Q: The target is a bacterial type II toxin-antitoxin system RelE/ParE family toxin.

Target sequence: MKVLWHGEARAEANAATAFYNEKQPGLAQRFLDDLEEALRRIRRHPQAYRQMDGEIRKCRVAHFPYGVIYRVRPDFIEVIAVMHLRRSPGYWEQRA

Starting minibinder: QFSPKEIEEKIIKYSQLFYNKKGKPRRKKAIEFLNALLEKGILTQAQVDFFIEEVNRAKSLGHFIAIVQDVLDAAVGAGGFKKAIDYLDQ

Folding the sequences together gives this model.
């Protein structure tokens, strides 16, 4: 099943990557690896993870305080946000 | 009736029951918790089977913790979070 990204979710992933790149060598790559692993877990069972509002779900990124906010469409997984877990959920609702 | 911030704080707090102070995962405890959530009707058989597989697959403490926190999040989404943490408080 394909993964398609909202532009704002891509921007959030890029911003997190840039943040960790400034913190220490290799940390940004570890974030990207754990983000990709979260996407693999979502693909293995798209409906296992916490349902937020409507059909929107959350899967955590390991080691980092981020979650993937997504929705299952008939033919693809729609990544709505890469959300820092300190933020209030719902700011991404206008994207859905 | 917990706010989103309170839910996150509790998920972090209760996830700590699933590893010891040396950082070793308590996989058996996690599986027992998943089976309890199934018995209580909070999670489905399909969810529990998947999360048990992910608990057994986890390569690091960090991956294991994320899975346990996702299980607690799934209980939130199912409306069973209070019942889930009450079980853990026994």
């Amino acid at each position: 099943m394909k993964v398609l990204w909202h532009g704002e979710a891509r921007a959030e992933a890029n911003a997190a990557t840039a943040f960790y790149n400034e913190k220490q060598p290799g940390l940004a790559q570890r974030f990207l690896d754990d983000l990709e692993e979260a996407l693999r877990r979502i693909r293995r069972h798209p409906q296992a993870y916490r349902q937020m509002d409507g059909e929107i779900r959350k899967c955590r990124v390991a080691h980092f305080p981020y979650g993937v906010i997504y929705r299952v469409r008939p033919d693809f997984i729609e990544v709505i946000a890469v959300m820092h877990l300190r933020r209030s959920p719902g700011y991404w609702e206008q994207r859905a | 009736q917990f706010s989103p911030k309170e839910i996150e704080e509790k998920i972090i707090k209760y996830s700590q029951l699933f590893y010891n102070k040396k950082g070793k995962p308590r996989r058996k405890k996690a599986i027992e918790f998943l089976n309890a959530l199934l018995e209580k009707g909070i999670l489905t058989q399909a969810q529990v089977d998947f999360f048990i597989e992910e608990v057994n697959r986890a390569k690091s403490l960090g991956h294991f913790i994320a899975i346990v926190q996702d299980v607690l999040d799934a209980a939130v989404g199912a409306g069973g979070f209070k019942k889930a943490i009450d079980y853990l408080d026994q």

All structures and binding effects here are computed predictions, not measurements.

Binder K13, in helix 1, has no steady target contact. Does the K13Y variant enhance predicted binding?

A: No, it reduces it. The variant has no reliably modelled binding pose, which the contacts don't explain. The starting design remains the parent sequence.

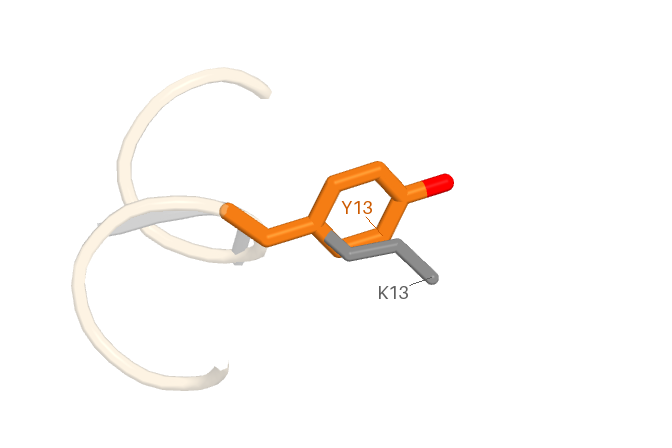
K13Y, with the old side chain gray and the new one orange; target residues, blue in other close-ups, are too distant to appear. Here and below, any dashes link polar atoms that lie close in one sampled model; the text follows the consensus of the predictions, so the two can differ.

Q: Binder K83, in helix 5, also lacks steady target contact. Is K13Y with K83A expected to enhance or reduce affinity?

A: It is expected to enhance it, and both mutations enter the parent sequence. Neither new residue steadily touches the target. Since K13Y alone does worse, K83A appears responsible, perhaps by removing positive charge from a binder facing an arginine-rich site.

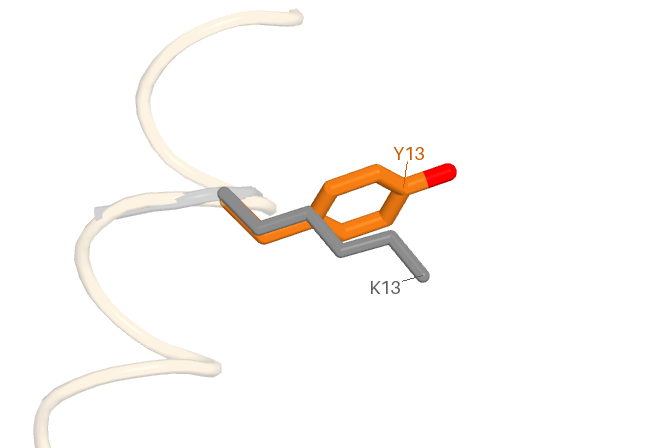
K13Y in the double variant, with no target residue close enough to draw.

Q: Binder F50 rests against target H45, A48 and Y49. Binder D70 forms a salt bridge with target R41, touches Y49 and R60, and hydrogen-bonds to R60's backbone. Does F50Y with D70E raise, lower or preserve predicted binding?

A: It roughly preserves it, so neither is kept. Both residues retain their contacts, and Y50 adds a hydrogen bond to target Y49. Losses elsewhere, including hydrogen bonds to target R60 and H63, may offset that gain.

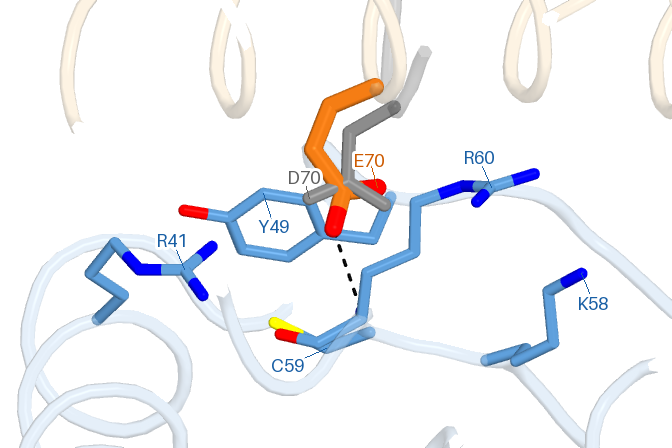
D70E beside target R41, Y49 and R60.

Q: Binder Q47 hydrogen-bonds to the backbone of target A48, which binder F50 also touches. Is predicted binding worse or better with Q47F and F50M?

A: Neither; it is about unchanged, and the parent sequence stays. F47 lies against target Q47 and A48 without the hydrogen bond, while M50 loses target Y49. New hydrogen bonds from binder E53 and E54 to target H45 may compensate.

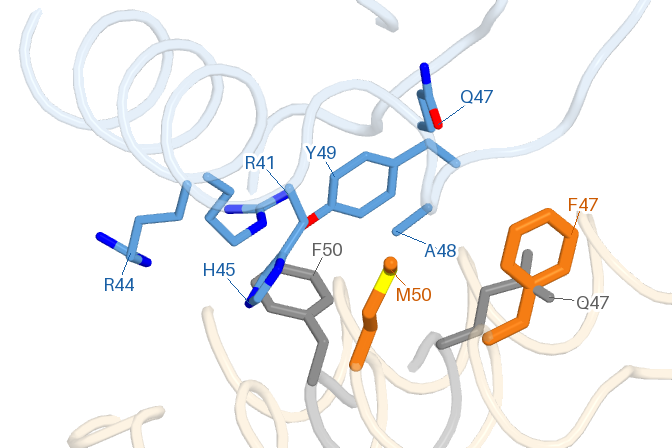
Q47F and F50M near target H45, Q47, A48 and Y49.

Q: Binder A46, in helix 3, grazes target H45. Does A46K enhance modelled binding?

A: Yes, and it joins the parent sequence. K46 has no steady target partner, so the contacts don't explain the gain.

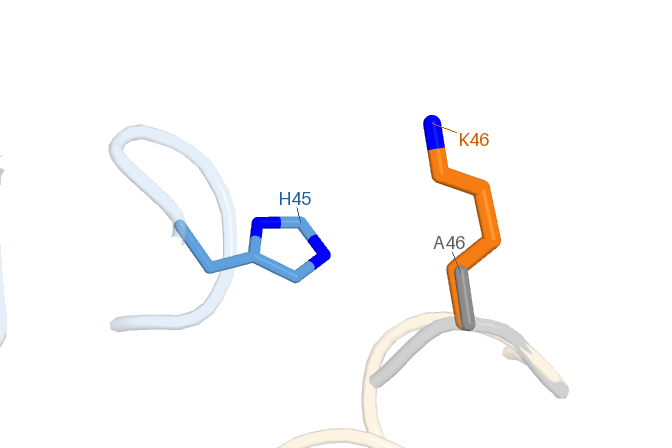
A46K near target H45.

Q: Binder D70 sits against target Y49 and R60, bonding to the latter's backbone. Is D70E alone expected to enhance or reduce affinity?

A: It is expected to reduce it sharply and is dropped. No dependable pose emerges. Glutamate's extra carbon may misplace the carboxylate, although its earlier tolerance alongside F50Y, before A46K, suggests that context matters.

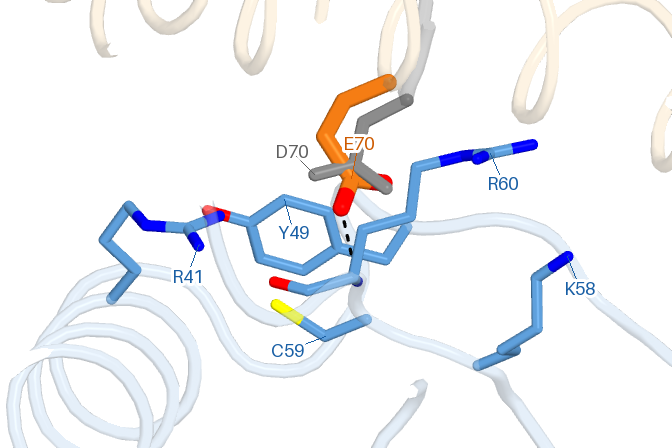
D70E with target Y49, K58 and R60.

Q: Binder E54 forms a salt bridge with target R44, while binder D70 holds the target's R60 backbone. Does E54R with D70Q raise, lower or preserve predicted binding?

A: It lowers it greatly, and neither is kept. The binder cannot be placed with confidence. Removing two acids and adding an arginine probably suits this basic surface poorly, but the mutations' effects cannot be separated.

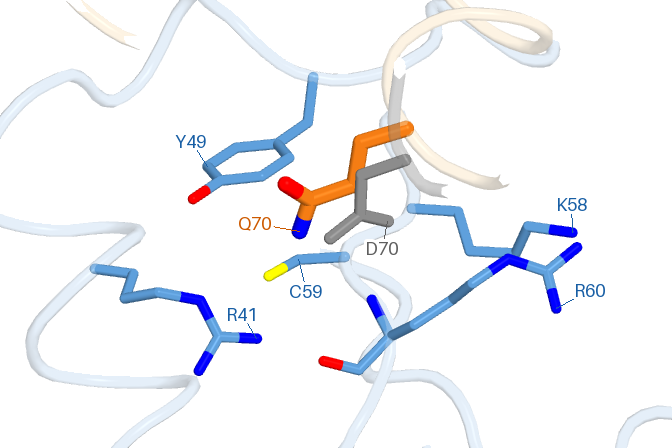
D70Q, laid onto the parent's pose, near target R41, Y49 and R60.

Q: Binder F51 nestles against target A48 and Y49, and binder G62 brushes target A62 and H63. Is modelled binding worse or better with F51L and G62I?

A: Much worse, so the parent sequence stands. The pose is uncertain. Leucine may lose aromatic packing, or isoleucine may crowd a space that glycine fits.

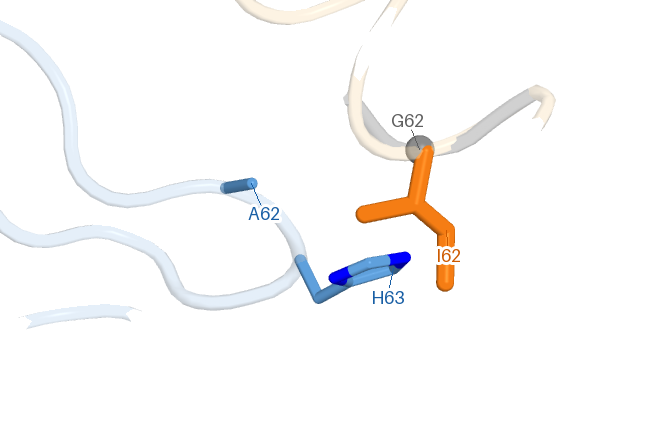
G62I, laid onto the parent's pose, beside target A62 and H63.

Q: Returning to binder D70, against target Y49 and R60, does D70T enhance predicted binding?

A: No, it reduces it greatly and is discarded. No convincing pose is found. Neutral, branched threonine probably cannot reproduce aspartate's hydrogen bond to the target backbone or its attraction to nearby arginines.

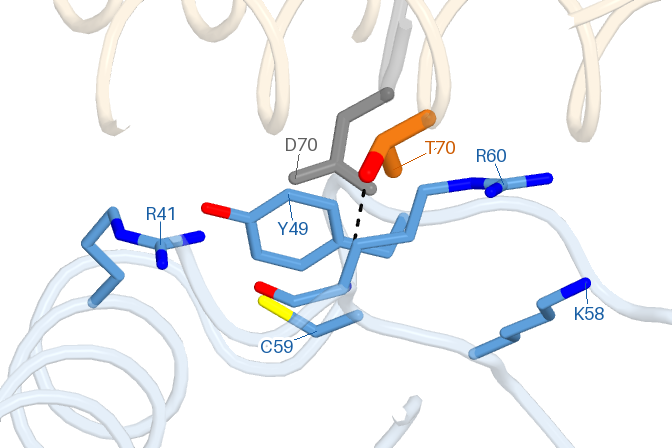
D70T among target R41, Y49 and R60.

Q: Binder H63 hydrogen-bonds to target D34 and touches target A62 and H63; binder I67 has no steady contact. Is H63I with I67V expected to enhance or reduce affinity?

A: It is expected to enhance it greatly, and both are carried forward. I63 trades the histidine's contacts for packing against target E37, while V67 skims target R41. Helix 4 may seat better this way, though neither mutation can be credited alone.

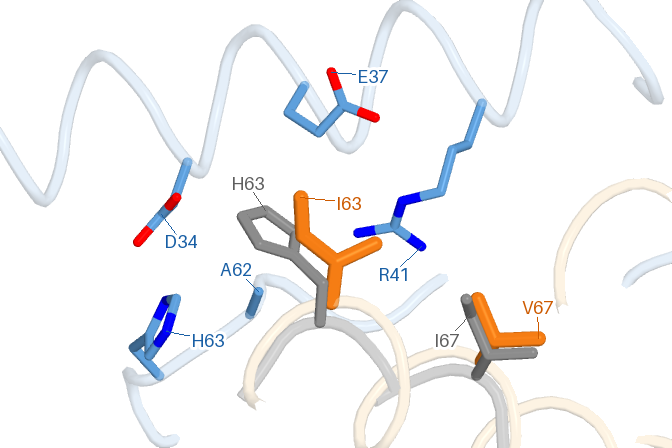
H63I and I67V with target D34, E37, R41, A62 and H63.

Q: Neither binder I7 nor K46 steadily touches the target. Does I7Y with K46A raise, lower or preserve predicted binding?

A: It raises it, so the parent sequence gains Y7 and returns to A46. Y7 hydrogen-bonds to target R50, A46 again grazes target H45, and binder P4 shifts from target P89 to R86, R87 and S88. Binder D73 loses its salt bridge to target R50. Tyrosine's reach and hydroxyl plausibly help, but its contribution isn't isolated.

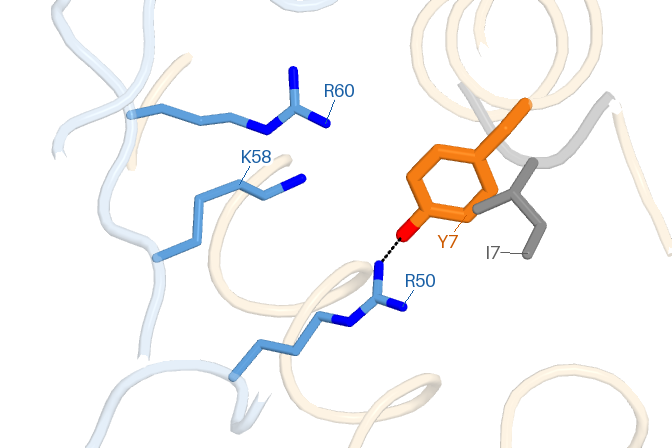
I7Y near target R50, K58 and R60.

Q: Binder R57 lies against the like-charged target R44, and binder V76 against target R50. Is predicted binding worse or better with R57D and V76Q?

A: Far worse, and neither is kept. D57 gains a salt bridge to target R44 and Q76 a hydrogen bond to target R50, but binder Y7 loses its bond to R50 and binder F51 loses target A48. The new polar pairings may displace more useful contacts.

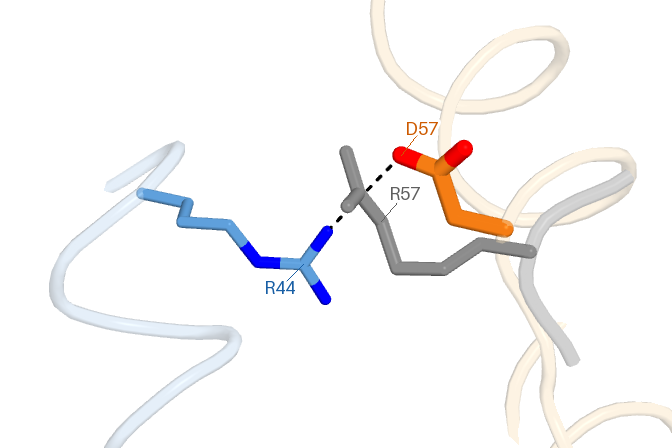
R57D beside target R44.

Q: Binder E8 forms a salt bridge with target R60 and touches L85; binder Q69 hydrogen-bonds to the same arginine. Does E8W with Q69S enhance modelled binding?

A: No, it reduces it steeply, leaving the parent sequence unchanged. W8 rests on target R60 and L85, S69 hardly reaches R60, and binder D73 loses its salt bridge there. Packing apparently cannot replace this arginine's polar partners.

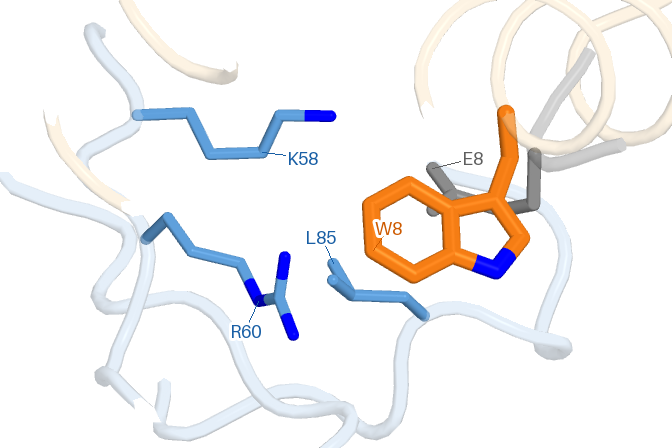
E8W with target K58, R60 and L85.

Q: Binder E8 pairs with target R60, and binder G77 lightly touches target R50 and Q51. Is E8K with G77S expected to enhance or reduce affinity?

A: It is expected to reduce it strongly, so both are dropped. There is no trustworthy pose. Lysine may repel target R60, though serine could also contribute.

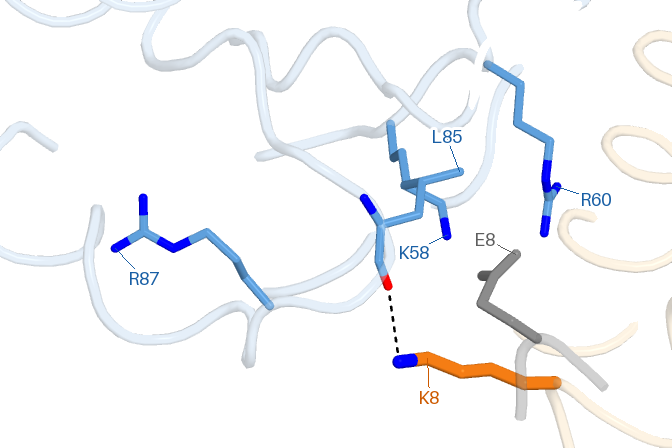
E8K near target K58, R60, L85 and R87.

Q: Binder D70 now pairs with target R41 besides contacting Y49 and R60, and binder G77 skims target R50 and Q51. Does D70W with G77Y raise, lower or preserve predicted binding?

A: It lowers it greatly, and the parent sequence stays. No clear pose emerges. Two bulky rings may obstruct helix 4's approach, and aspartate's charge is gone.

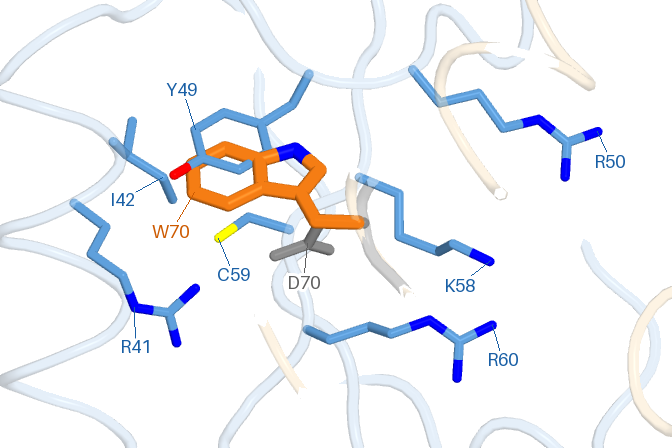
D70W, laid onto the parent's pose, among target R41, Y49, R50 and R60.

Q: Binder E8 contacts target R60 and L85, while binder F50 covers target R44, H45, A48 and Y49. Is modelled binding worse or better with E8A and F50V?

A: Much worse; neither is adopted. A8 has no steady contact, V50 reaches only target H45 and A48, and binder P4 loses the target's R86–S88 loop. The shorter side chains probably sacrifice both charge pairing and packing.

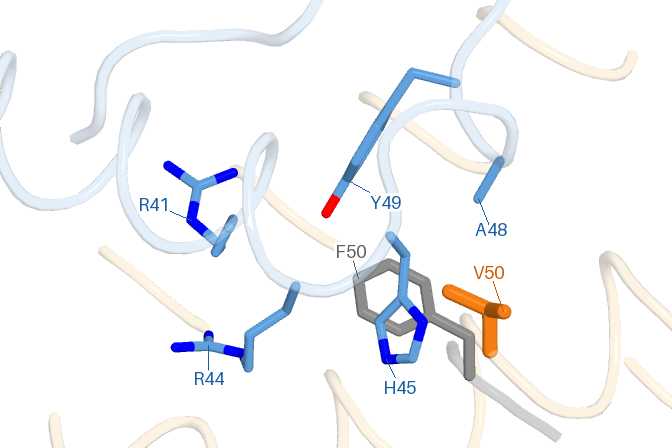
F50V near target R44, H45, A48 and Y49.

Q: Binder Q69 hydrogen-bonds to target R60, and binder A74 just reaches target A48 and R50. Does Q69W with A74Y enhance predicted binding?

A: No, it reduces it greatly, and both are discarded. W69 touches target R60 without the hydrogen bond. Y74 bonds to the target backbone at A48, Y49 and R50, but binder Y7 and V76 lose their hold on R50. The larger residues may disrupt more than they add.

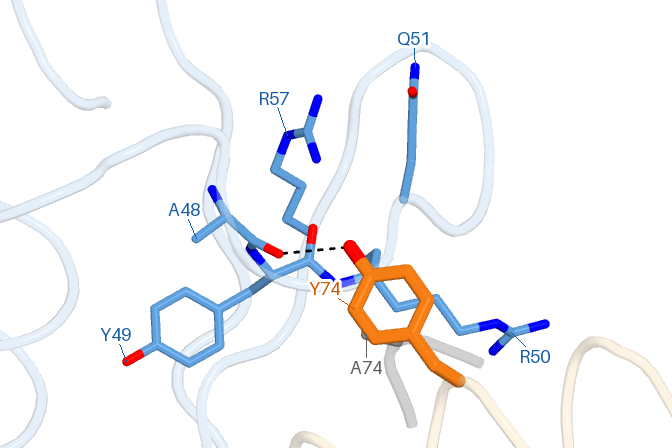
A74Y beside target A48, Y49, R50 and Q51.

Q: Binder Y7 hydrogen-bonds to target R50, which binder V76 also touches. Is Y7K with V76L expected to enhance or reduce affinity?

A: It is expected to reduce it, so neither is kept. L76 still touches target R50 and binder D73 regains its salt bridge there, but K7 has no steady contact and binder P4 loses its loop contacts. This fits a useful role for Y7 without proving it.

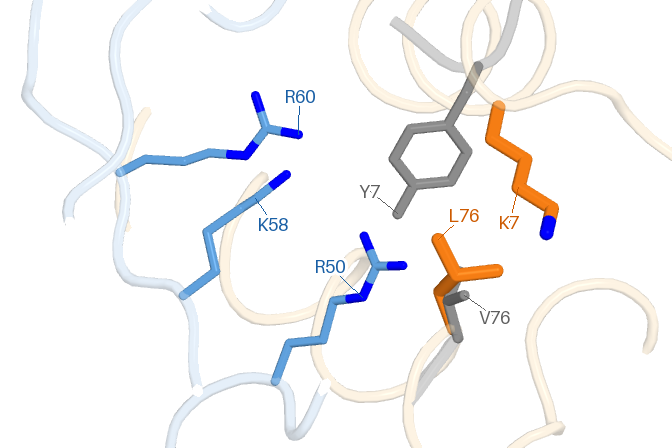
Y7K and V76L near target R50, K58 and R60.

Q: Which design is best overall?

A: The one carrying I7Y, K13Y, H63I, I67V and K83A. It is predicted to bind far better than the start, with a confidently modelled interface.

Final sequence: QFSPKEYEEKIIYYSQLFYNKKGKPRRKKAIEFLNALLEKGILTQAQVDFFIEEVNRAKSLGIFIAVVQDVLDAAVGAGGFKAAIDYLDQ

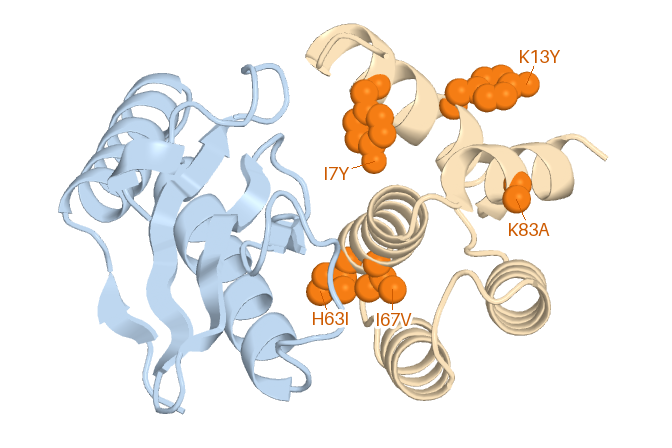
The final complex, with the target pale blue, the binder pale orange and side chains that differ from the start as orange spheres.

Q: What does this target want from a binder?

A: The predictions favor acids facing its basic residues: binder E8 with target R60, E54 with target R44, D70 with target R41 and the R60 backbone, and D73 with target K58 and R60. Binder Q69 and Y7 add hydrogen bonds to target R60 and R50, respectively.

They also favor aromatic binder residues at 50 and 51 against target A48 and Y49, the aliphatic pair I63 and V67 near target E37 and R41, and alanine over lysine at binder position 83, away from the interface.

They argue against replacing binder D70, stripping target R60 of polar partners, or enlarging binder G62, A74 and G77, though the last two cautions rest on paired mutations. Added salt bridges and hydrogen bonds bring no predicted gain in the variants that also break binder Y7's bond to target R50.